# Shaping a minibinder against the RNAP delta factor

The target is the delta factor of Bacillota, an accessory subunit of bacterial RNA polymerase (RNAP). The sequence used here may represent just one domain.

Target sequence: MIPRKKSEADWAVEILVKKQEAMFYAELIKEVARMMGKKNDPTSLTSIYTRINMDNRLVYQGQGFWYFDTNRVRQDA

The site is a mostly helical surface bordered by strands. A 92-residue minibinder meets it with its third and fourth helices.

Starting binder: QRRLTRRQMRELRRIRRELRRMRRRVGVPEEEAEEQEAEAEEAEETGASGALQLSLVLRSIFRARAYADAESKAVLDRLVNSINELFFELLQ

Predicted starting complex, target first:
Amino acid sequence: MIPRKKSEADWAVEILVKKQEAMFYAELIKEVARMMGKKNDPTSLTSIYTRINMDNRLVYQGQGFWYFDTNRVRQDA
Amino acid sequence: QRRLTRRQMRELRRIRRELRRMRRRVGVPEEEAEEQEAEAEEAEETGASGALQLSLVLRSIFRARAYADAESKAVLDRLVNSINELFFELLQ
């Protein structure tokens, strides 16, 4: 069967898990767009950030910074 | 899809007012700015979901951000933070 494609939120979680540091939203959504091969245009960035805001694995830490919820995300291999 | 509460709508309208000022400041073309506001107003009038209304304003902020210098980007980033708080409230 066709492998399930990563969503915007899936990429955001993966990026943050690899980094192990909170990221500023503008850098995070730009990196998600890059990983998905999307343009850095307002429509794409809006879609990405909206999905990030709606995903409970991702935690807004204030001042535009995001991290992941350690209770909801498995980190090891 | 959840709708914004009365208080949340007041806050969203405040963000839209600030965004209108920022569009003029950063030089968003007037026709583009009018189109963006008309879209937000129509979504409000038709009772669109909270998520849709927040997303429309967020897109407008990102469009304005593309015109902005560093100082104006900082102001727009504070508006993005305000949208975040509304998203949090909507998902509770």

All structures here are computed rather than measured, as is every verdict on whether a change strengthens, weakens or maintains binding. Each step makes one or more substitutions in the incumbent, the best design so far, and is compared with it.

## 1. Arg63Val

Arg63, in binder helix 3, rests against target Pro42. What happens with Arg63Val?

The variant is a far better predicted binder and becomes the incumbent. Val63 still touches Pro42, and binder Arg59 gains a hydrogen bond to target Thr43. A compact, nonpolar side chain probably suits the proline ring better than a long, charged one.

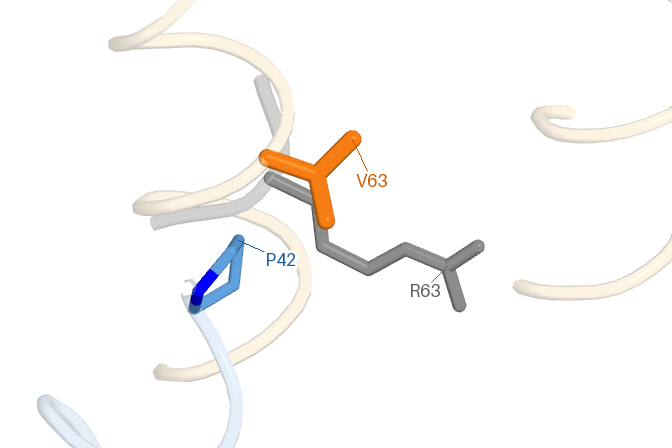
Arg63Val beside target Pro42, with the old side chain gray, the new one orange and the target blue. Dashes in these pictures mark polar contacts in a single prediction; the description keeps to bonds found in a majority of the models.

## 2. Phe62Val

Phe62, also in binder helix 3, lies among target Tyr25, Ile29, Pro42, Leu45 and Thr46. How does Phe62Val fare?

It is predicted to impair binding severely, so Phe62 stays. Valine reaches only Pro42 and Leu45, and seems too small to fill this largely hydrophobic pocket.

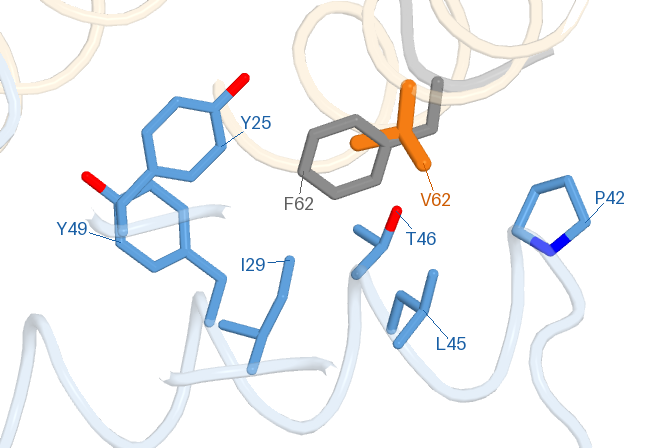
Phe62Val with target Tyr25, Ile29, Pro42, Leu45, Thr46 and Tyr49.

## 3. Phe62Ile/Phe87Gly

Binder Phe62 occupies that pocket, while Phe87 in helix 4 touches target Thr50 and Asn53. What does Phe62Ile/Phe87Gly do?

The result is a far poorer predicted binder and is set aside. Ile62 keeps target Pro42, Leu45 and Thr46 but misses Tyr25 and Ile29, and Gly87 makes no lasting contact. Binder Arg59 and Leu91 lose their packing against target Pro42 and Met54, respectively, although binder Asn81 gains a hydrogen bond to the target Gln63 backbone and binder Phe88 meets target Tyr60. Removing either ring could account for the decline.

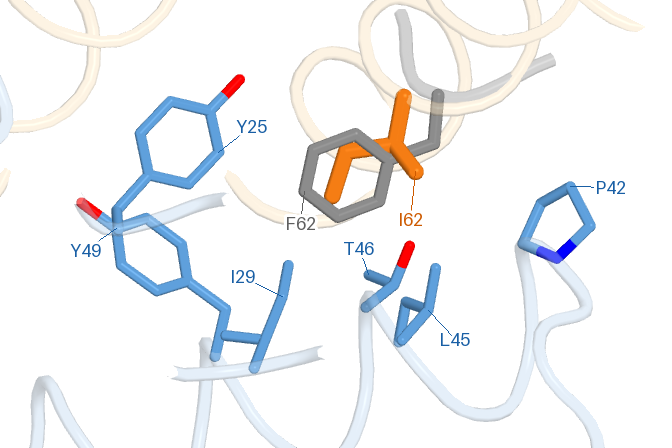
Phe62Ile with target Tyr25, Ile29, Pro42, Leu45, Thr46 and Tyr49.

## 4. Asn81Lys

Asn81, in binder helix 4, forms a hydrogen bond with target Tyr60. What follows from Asn81Lys?

The substitution is predicted to impair binding greatly and is dropped. Lysine gives up Tyr60, hydrogen-bonds to target Gln63 and lies against Gln63 and Gly64. Its length or charge may be awkward here despite the new contacts.

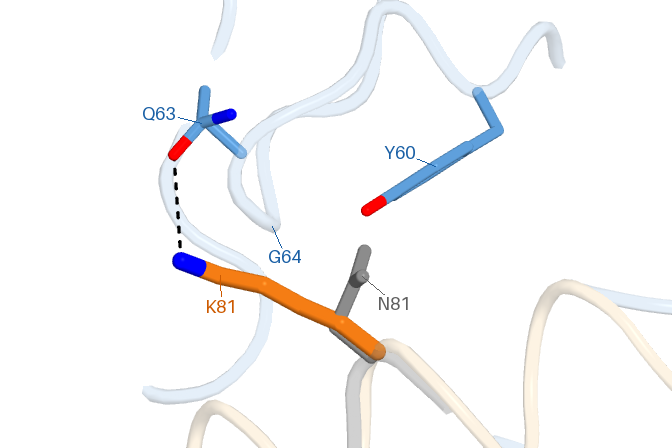
Asn81Lys near target Tyr60, Gln63 and Gly64.

## 5. Arg59Tyr/Asn81Gly

Arg59, in binder helix 3, touches target Pro42 and Thr46 and hydrogen-bonds to Thr43, while binder Asn81 bonds to target Tyr60. How does Arg59Tyr/Asn81Gly compare?

This variant is a better predicted binder, and both substitutions carry forward. Tyr59 lies across target Pro42, Thr43 and Thr46, Gly81 only grazes target Tyr60, and binder Leu58 loses touch with target Thr46. The ring may offer a firmer packing surface, or glycine may relieve crowding, but their effects cannot be separated.

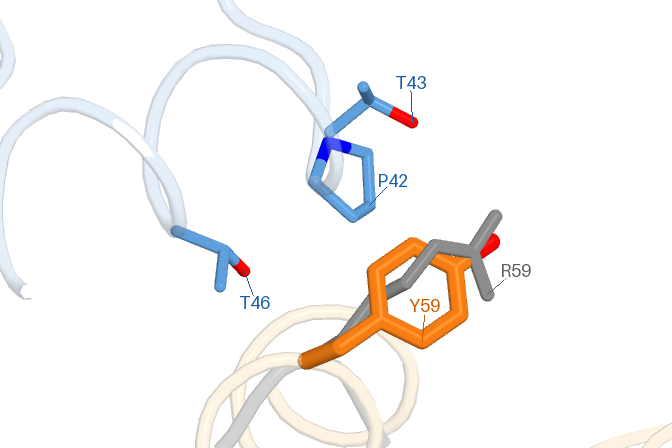
Arg59Tyr alongside target Pro42, Thr43 and Thr46.

## 6. Asn84Ser

Asn84, in binder helix 4, sits against target Tyr49 and Tyr60 and hydrogen-bonds to Tyr49. What is the effect of Asn84Ser?

It is predicted to improve binding and joins the incumbent. Serine keeps the Tyr49 bond and the Tyr60 contact while adding a hydrogen bond to target Asn53. Its short side chain appears to place the hydroxyl well between these polar partners.

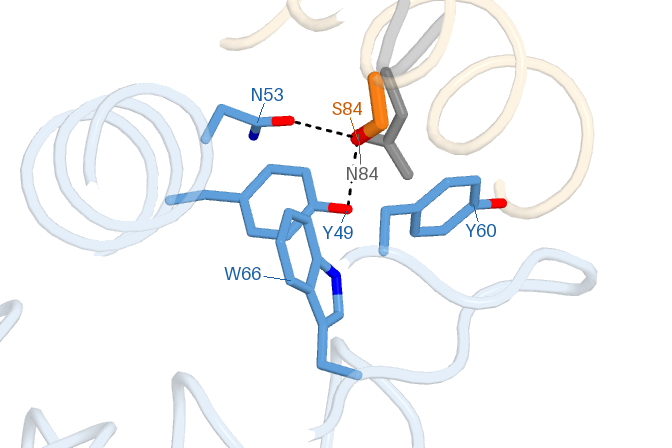
Asn84Ser with target Tyr49, Asn53, Tyr60 and Trp66.

## 7. Phe62Arg

Binder Phe62 now touches target Tyr49 as well as Tyr25, Ile29, Pro42, Leu45 and Thr46. What does Phe62Arg bring?

The variant is a much poorer predicted binder and is discarded. It cannot be placed reliably on the target, so its contacts are unknown. Burying a charge in a hydrophobic pocket would plausibly be costly.

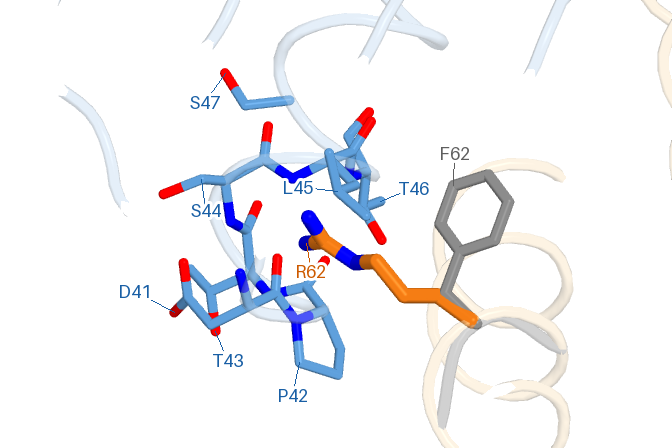
Phe62Arg, overlaid on the earlier design's pose, with target residues Asp41 through Ser47.

## 8. Phe62Leu/Asp77Phe

Binder Phe62 fills its pocket, and Asp77 in helix 4 touches target Phe24 and Tyr25, hydrogen-bonding to the latter. Where does Phe62Leu/Asp77Phe rank?

Together they are predicted to impair binding sharply, and neither is kept. Leu62 reaches only target Leu45 and Thr46, while binder Leu58 regains Thr46. Phe77 spreads over target Phe24, Tyr25, Gln63 and Gly64 but lacks the hydrogen bond. Both that loss and an underfilled pocket may contribute.

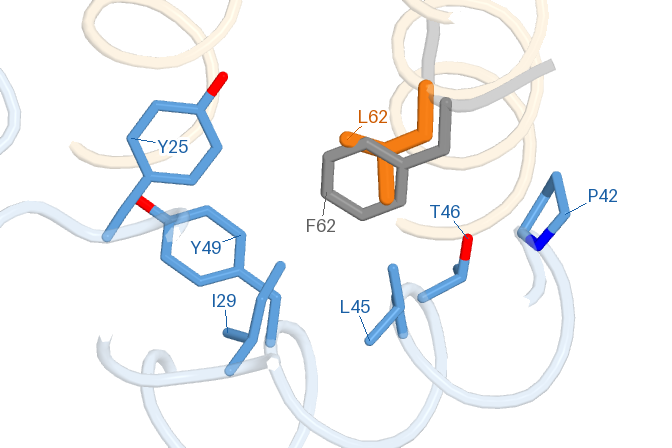
Phe62Leu with target Tyr25, Ile29, Pro42, Leu45, Thr46 and Tyr49.

## 9. Ile61Val

Ile61, in binder helix 3, has no persistent contact with the target. What comes of Ile61Val?

Predicted binding is essentially unchanged, and the incumbent stands. Valine also stays clear of the target, though binder Leu58 picks up target Thr46. Trimming a side chain outside the interface probably matters little.

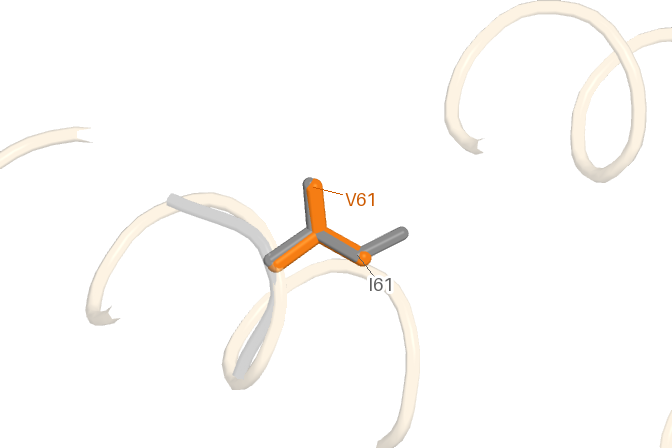
Ile61Val, with no target residue near enough to draw.

## 10. Leu58Tyr/Phe62Leu

In binder helix 3, Leu58 leans on target Tyr49, which also borders the pocket around binder Phe62. How does Leu58Tyr/Phe62Leu perform?

A far poorer predicted binder results, and the pair is dropped. Tyr58 touches target Tyr25, Thr46 and Tyr49, but Leu62 retains only target Leu45. Binder Ser55 gains a hydrogen bond to target Thr50, and binder Ala51 leaves target Met54. A ring nearby apparently cannot replace the one at position 62, although Tyr58 is not tested alone.

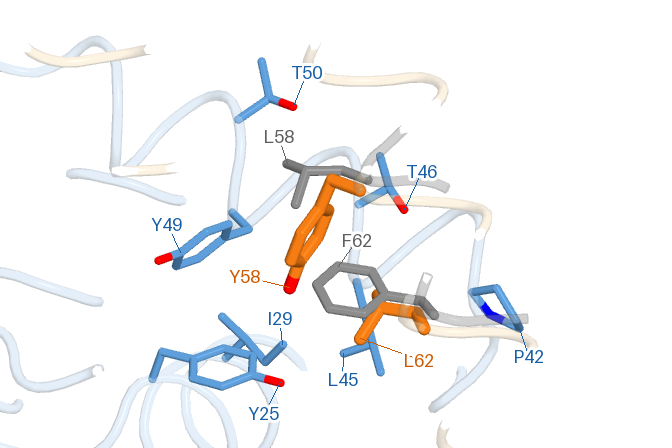
Leu58Tyr/Phe62Leu with target Tyr25, Ile29, Pro42, Leu45, Thr46, Tyr49 and Thr50.

## 11. Ser84Met

Binder Ser84 hydrogen-bonds to target Tyr49 and Asn53 and touches Tyr60. What happens with Ser84Met?

Methionine is predicted to impair binding heavily, so serine remains. It contacts target Asn53, Tyr60 and Trp66 without serine's hydrogen bonds, a likely source of the penalty. Binder Ala51 and Phe87 also lose target Met54, while binder Ser55 and Leu58 gain target Thr50 and Thr46, respectively.

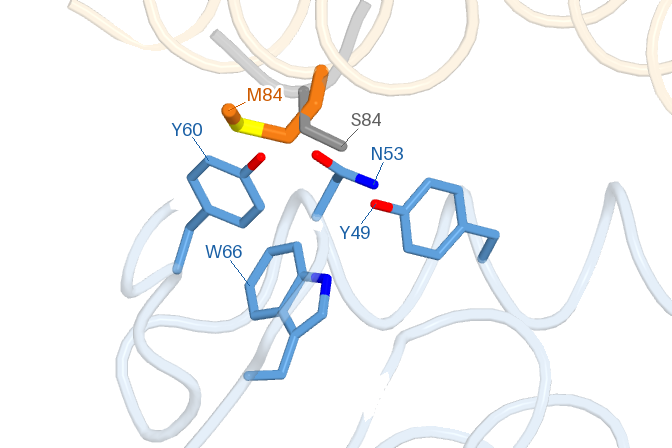
Ser84Met with target Tyr49, Asn53, Tyr60 and Trp66.

## 12. Asp77Tyr

Binder Asp77 lies against target Phe24 and Tyr25, with a hydrogen bond to Tyr25. How does Asp77Tyr compare?

It makes a much poorer predicted binder and is not retained. Tyrosine touches the same residues and extends to target Gln63 and Gly64, hydrogen-bonding to their backbone. However, target Tyr25 loses its bonds to binder position 77 and to Arg65 in helix 3. That polar arrangement seems worth more than the added contacts.

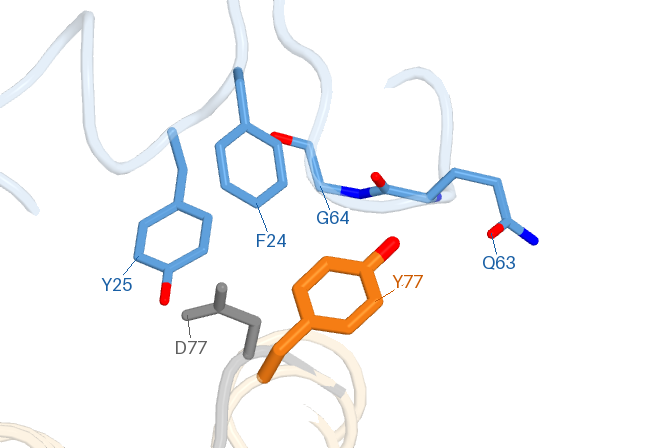
Asp77Tyr near target Phe24, Tyr25, Gln63 and Gly64.

## 13. Ser84Gln

Binder Ser84 links target Tyr49 and Asn53 while touching Tyr60. What does Ser84Gln do?

The substitution is predicted to impair binding, and the incumbent holds. Glutamine keeps only the Tyr60 contact; although polar, it is probably too long to reproduce serine's bonds. Binder Ala51 and Phe87 part from target Met54, and binder Arg65 loses its bond to target Tyr25, while binder Ser55 gains one to target Thr50.

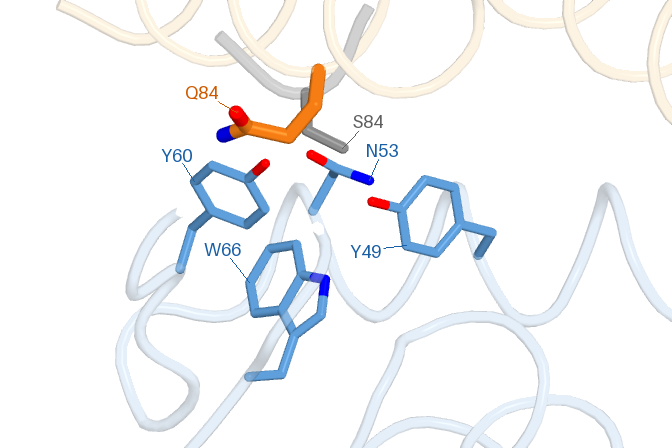
Ser84Gln with target Tyr49, Asn53, Tyr60 and Trp66.

## 14. Ala51Ser

Ala51, in binder helix 3, touches target Met54. What is the effect of Ala51Ser?

The variant is about as good a predicted binder as the incumbent, which stays in place. Serine also rests on Met54, suggesting that either small side chain serves here.

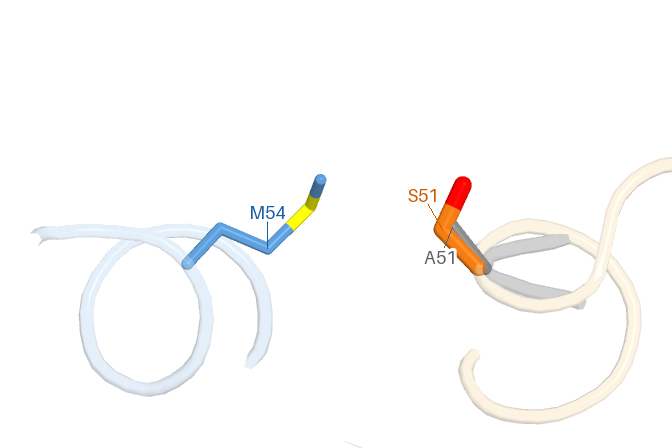
Ala51Ser beside target Met54.

## 15. Asp77Trp

Binder Asp77 contacts target Phe24 and hydrogen-bonds to Tyr25. How does Asp77Trp fare?

Tryptophan is predicted to impair binding greatly and is set aside. It covers target Phe24, Tyr25 and Gln63 but forms no hydrogen bond to Tyr25. Aromatic bulk is apparently a poor exchange for a small carboxylate that can accept a bond from the tyrosine.

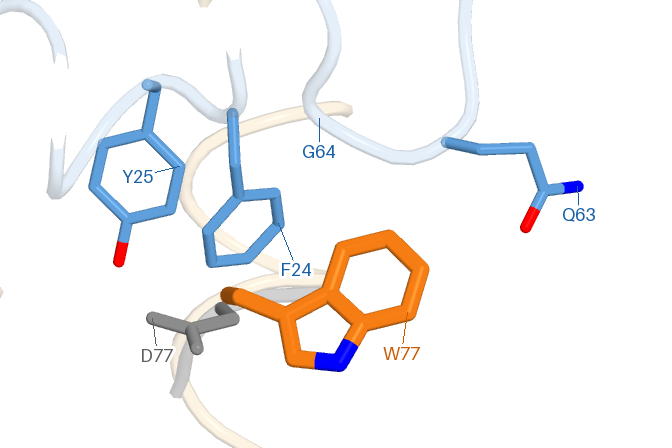
Asp77Trp near target Phe24, Tyr25, Gln63 and Gly64.

## 16. Val63Leu/Asp77Tyr

Binder Val63 sits on target Pro42, and binder Asp77 engages target Phe24 and Tyr25. What follows from Val63Leu/Asp77Tyr?

This is a far poorer predicted binder, and neither substitution carries forward. Leu63 scarcely brushes Pro42. Tyr77 touches Phe24 and Tyr25, but neither it nor binder Arg65 hydrogen-bonds to Tyr25. Step 12 suggests that Asp77Tyr is enough to explain the decline, leaving leucine's effect uncertain.

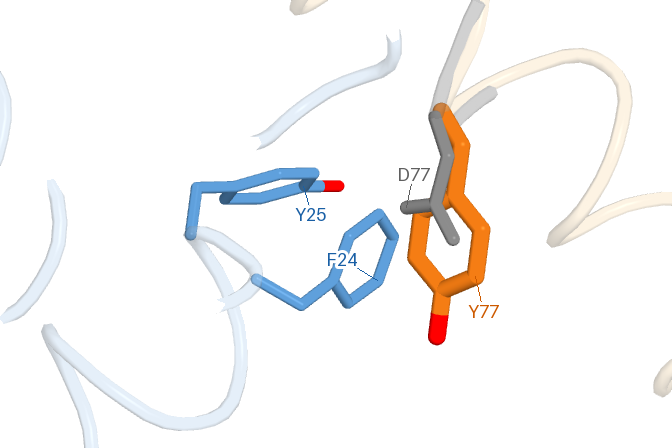
Asp77Tyr beside target Phe24 and Tyr25.

## 17. Tyr59Thr

Binder Tyr59 lies across target Pro42, Thr43 and Thr46. Where does Tyr59Thr rank?

Predicted binding stays about level, so Tyr59 is retained. Threonine hydrogen-bonds to target Thr46 through both its side chain and its backbone, and binder Ser55 gains a bond to target Thr50. These polar contacts may offset the lost ring packing.

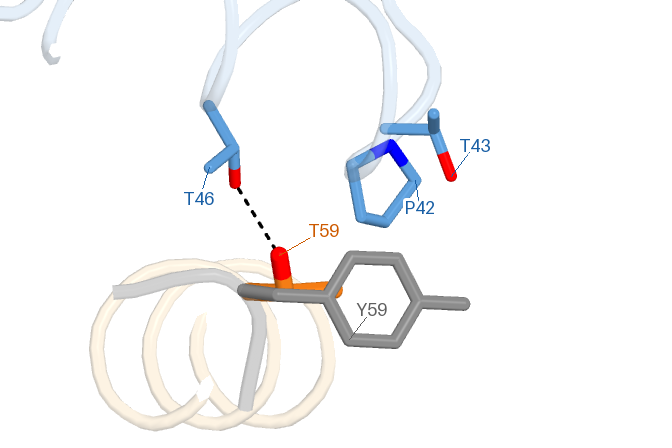
Tyr59Thr alongside target Pro42, Thr43 and Thr46.

## 18. Ser84Tyr/Glu85Trp

In binder helix 4, Ser84 and Glu85 both touch target Tyr60, and the serine bonds to target Tyr49 and Asn53. What does Ser84Tyr/Glu85Trp bring?

The pair is predicted to impair binding and is dropped. Tyr84 meets target Tyr60 and Trp66 without serine's hydrogen bonds, and Trp85 finds no stable contact. Binder Ala51 loses target Met54, while binder Ser55 bonds to target Thr50. The missing serine bonds are a plausible cause, but either substitution could contribute.

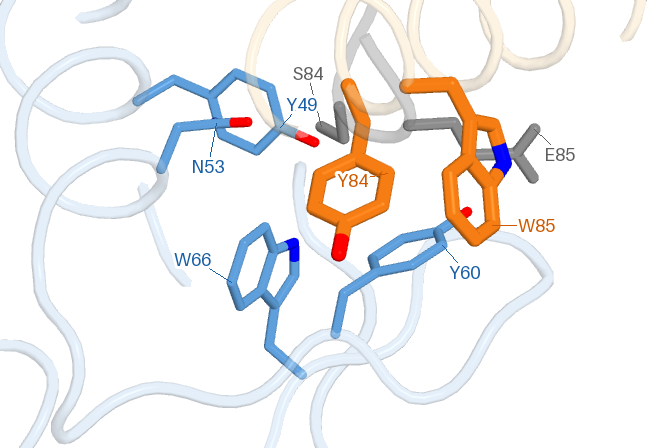
Ser84Tyr/Glu85Trp with target Tyr49, Asn53, Tyr60 and Trp66.

## The best design

The incumbent from step 6 ranks best overall. It carries Arg59Tyr/Arg63Val/Asn81Gly/Asn84Ser and is a far better predicted binder than the start, with a confidently modelled interface.

Final binder: QRRLTRRQMRELRRIRRELRRMRRRVGVPEEEAEEQEAEAEEAEETGASGALQLSLVLYSIFVARAYADAESKAVLDRLVGSISELFFELLQ

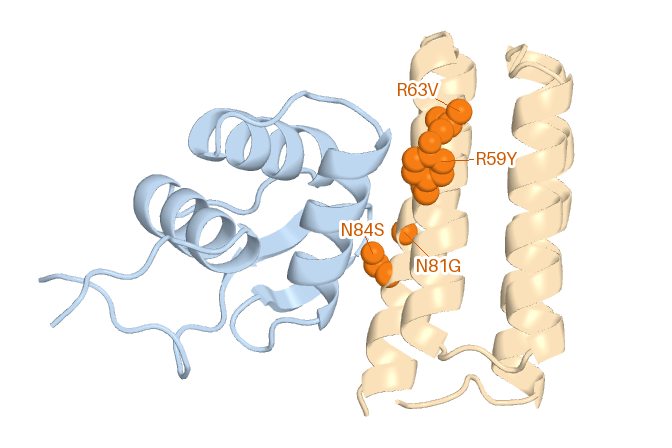
The whole final complex, with the target pale blue, the binder pale orange and the side chains that differ from the start as orange spheres.

## What this target wants from a binder

On binder helix 3, the predictions favor phenylalanine at position 62, filling the pocket lined by target Tyr25, Ile29, Pro42, Leu45, Thr46 and Tyr49. Next to it, they strongly prefer compact, nonpolar Val63 to arginine against target Pro42. Other binder positions are more tolerant: 59 takes tyrosine or threonine, 51 alanine or serine, and 61 isoleucine or valine.

On binder helix 4, they favor short polar side chains. Asp77 joins binder Arg65 in hydrogen-bonding to target Tyr25, and Ser84 bridges target Tyr49 and Asn53. Glycine is accepted at binder position 81, though its own contribution is unresolved. Binder Leu58 and Val80 add hydrophobic packing around target Tyr49, as do Phe87 and Leu91 around target Met54, but none is tested alone.

The predictions argue against aliphatic or charged replacements for binder Phe62, aromatic rings at 77, lysine at 81, and long or bulky side chains at 84. At these last positions, reaching more of the target does not by itself make a better predicted binder.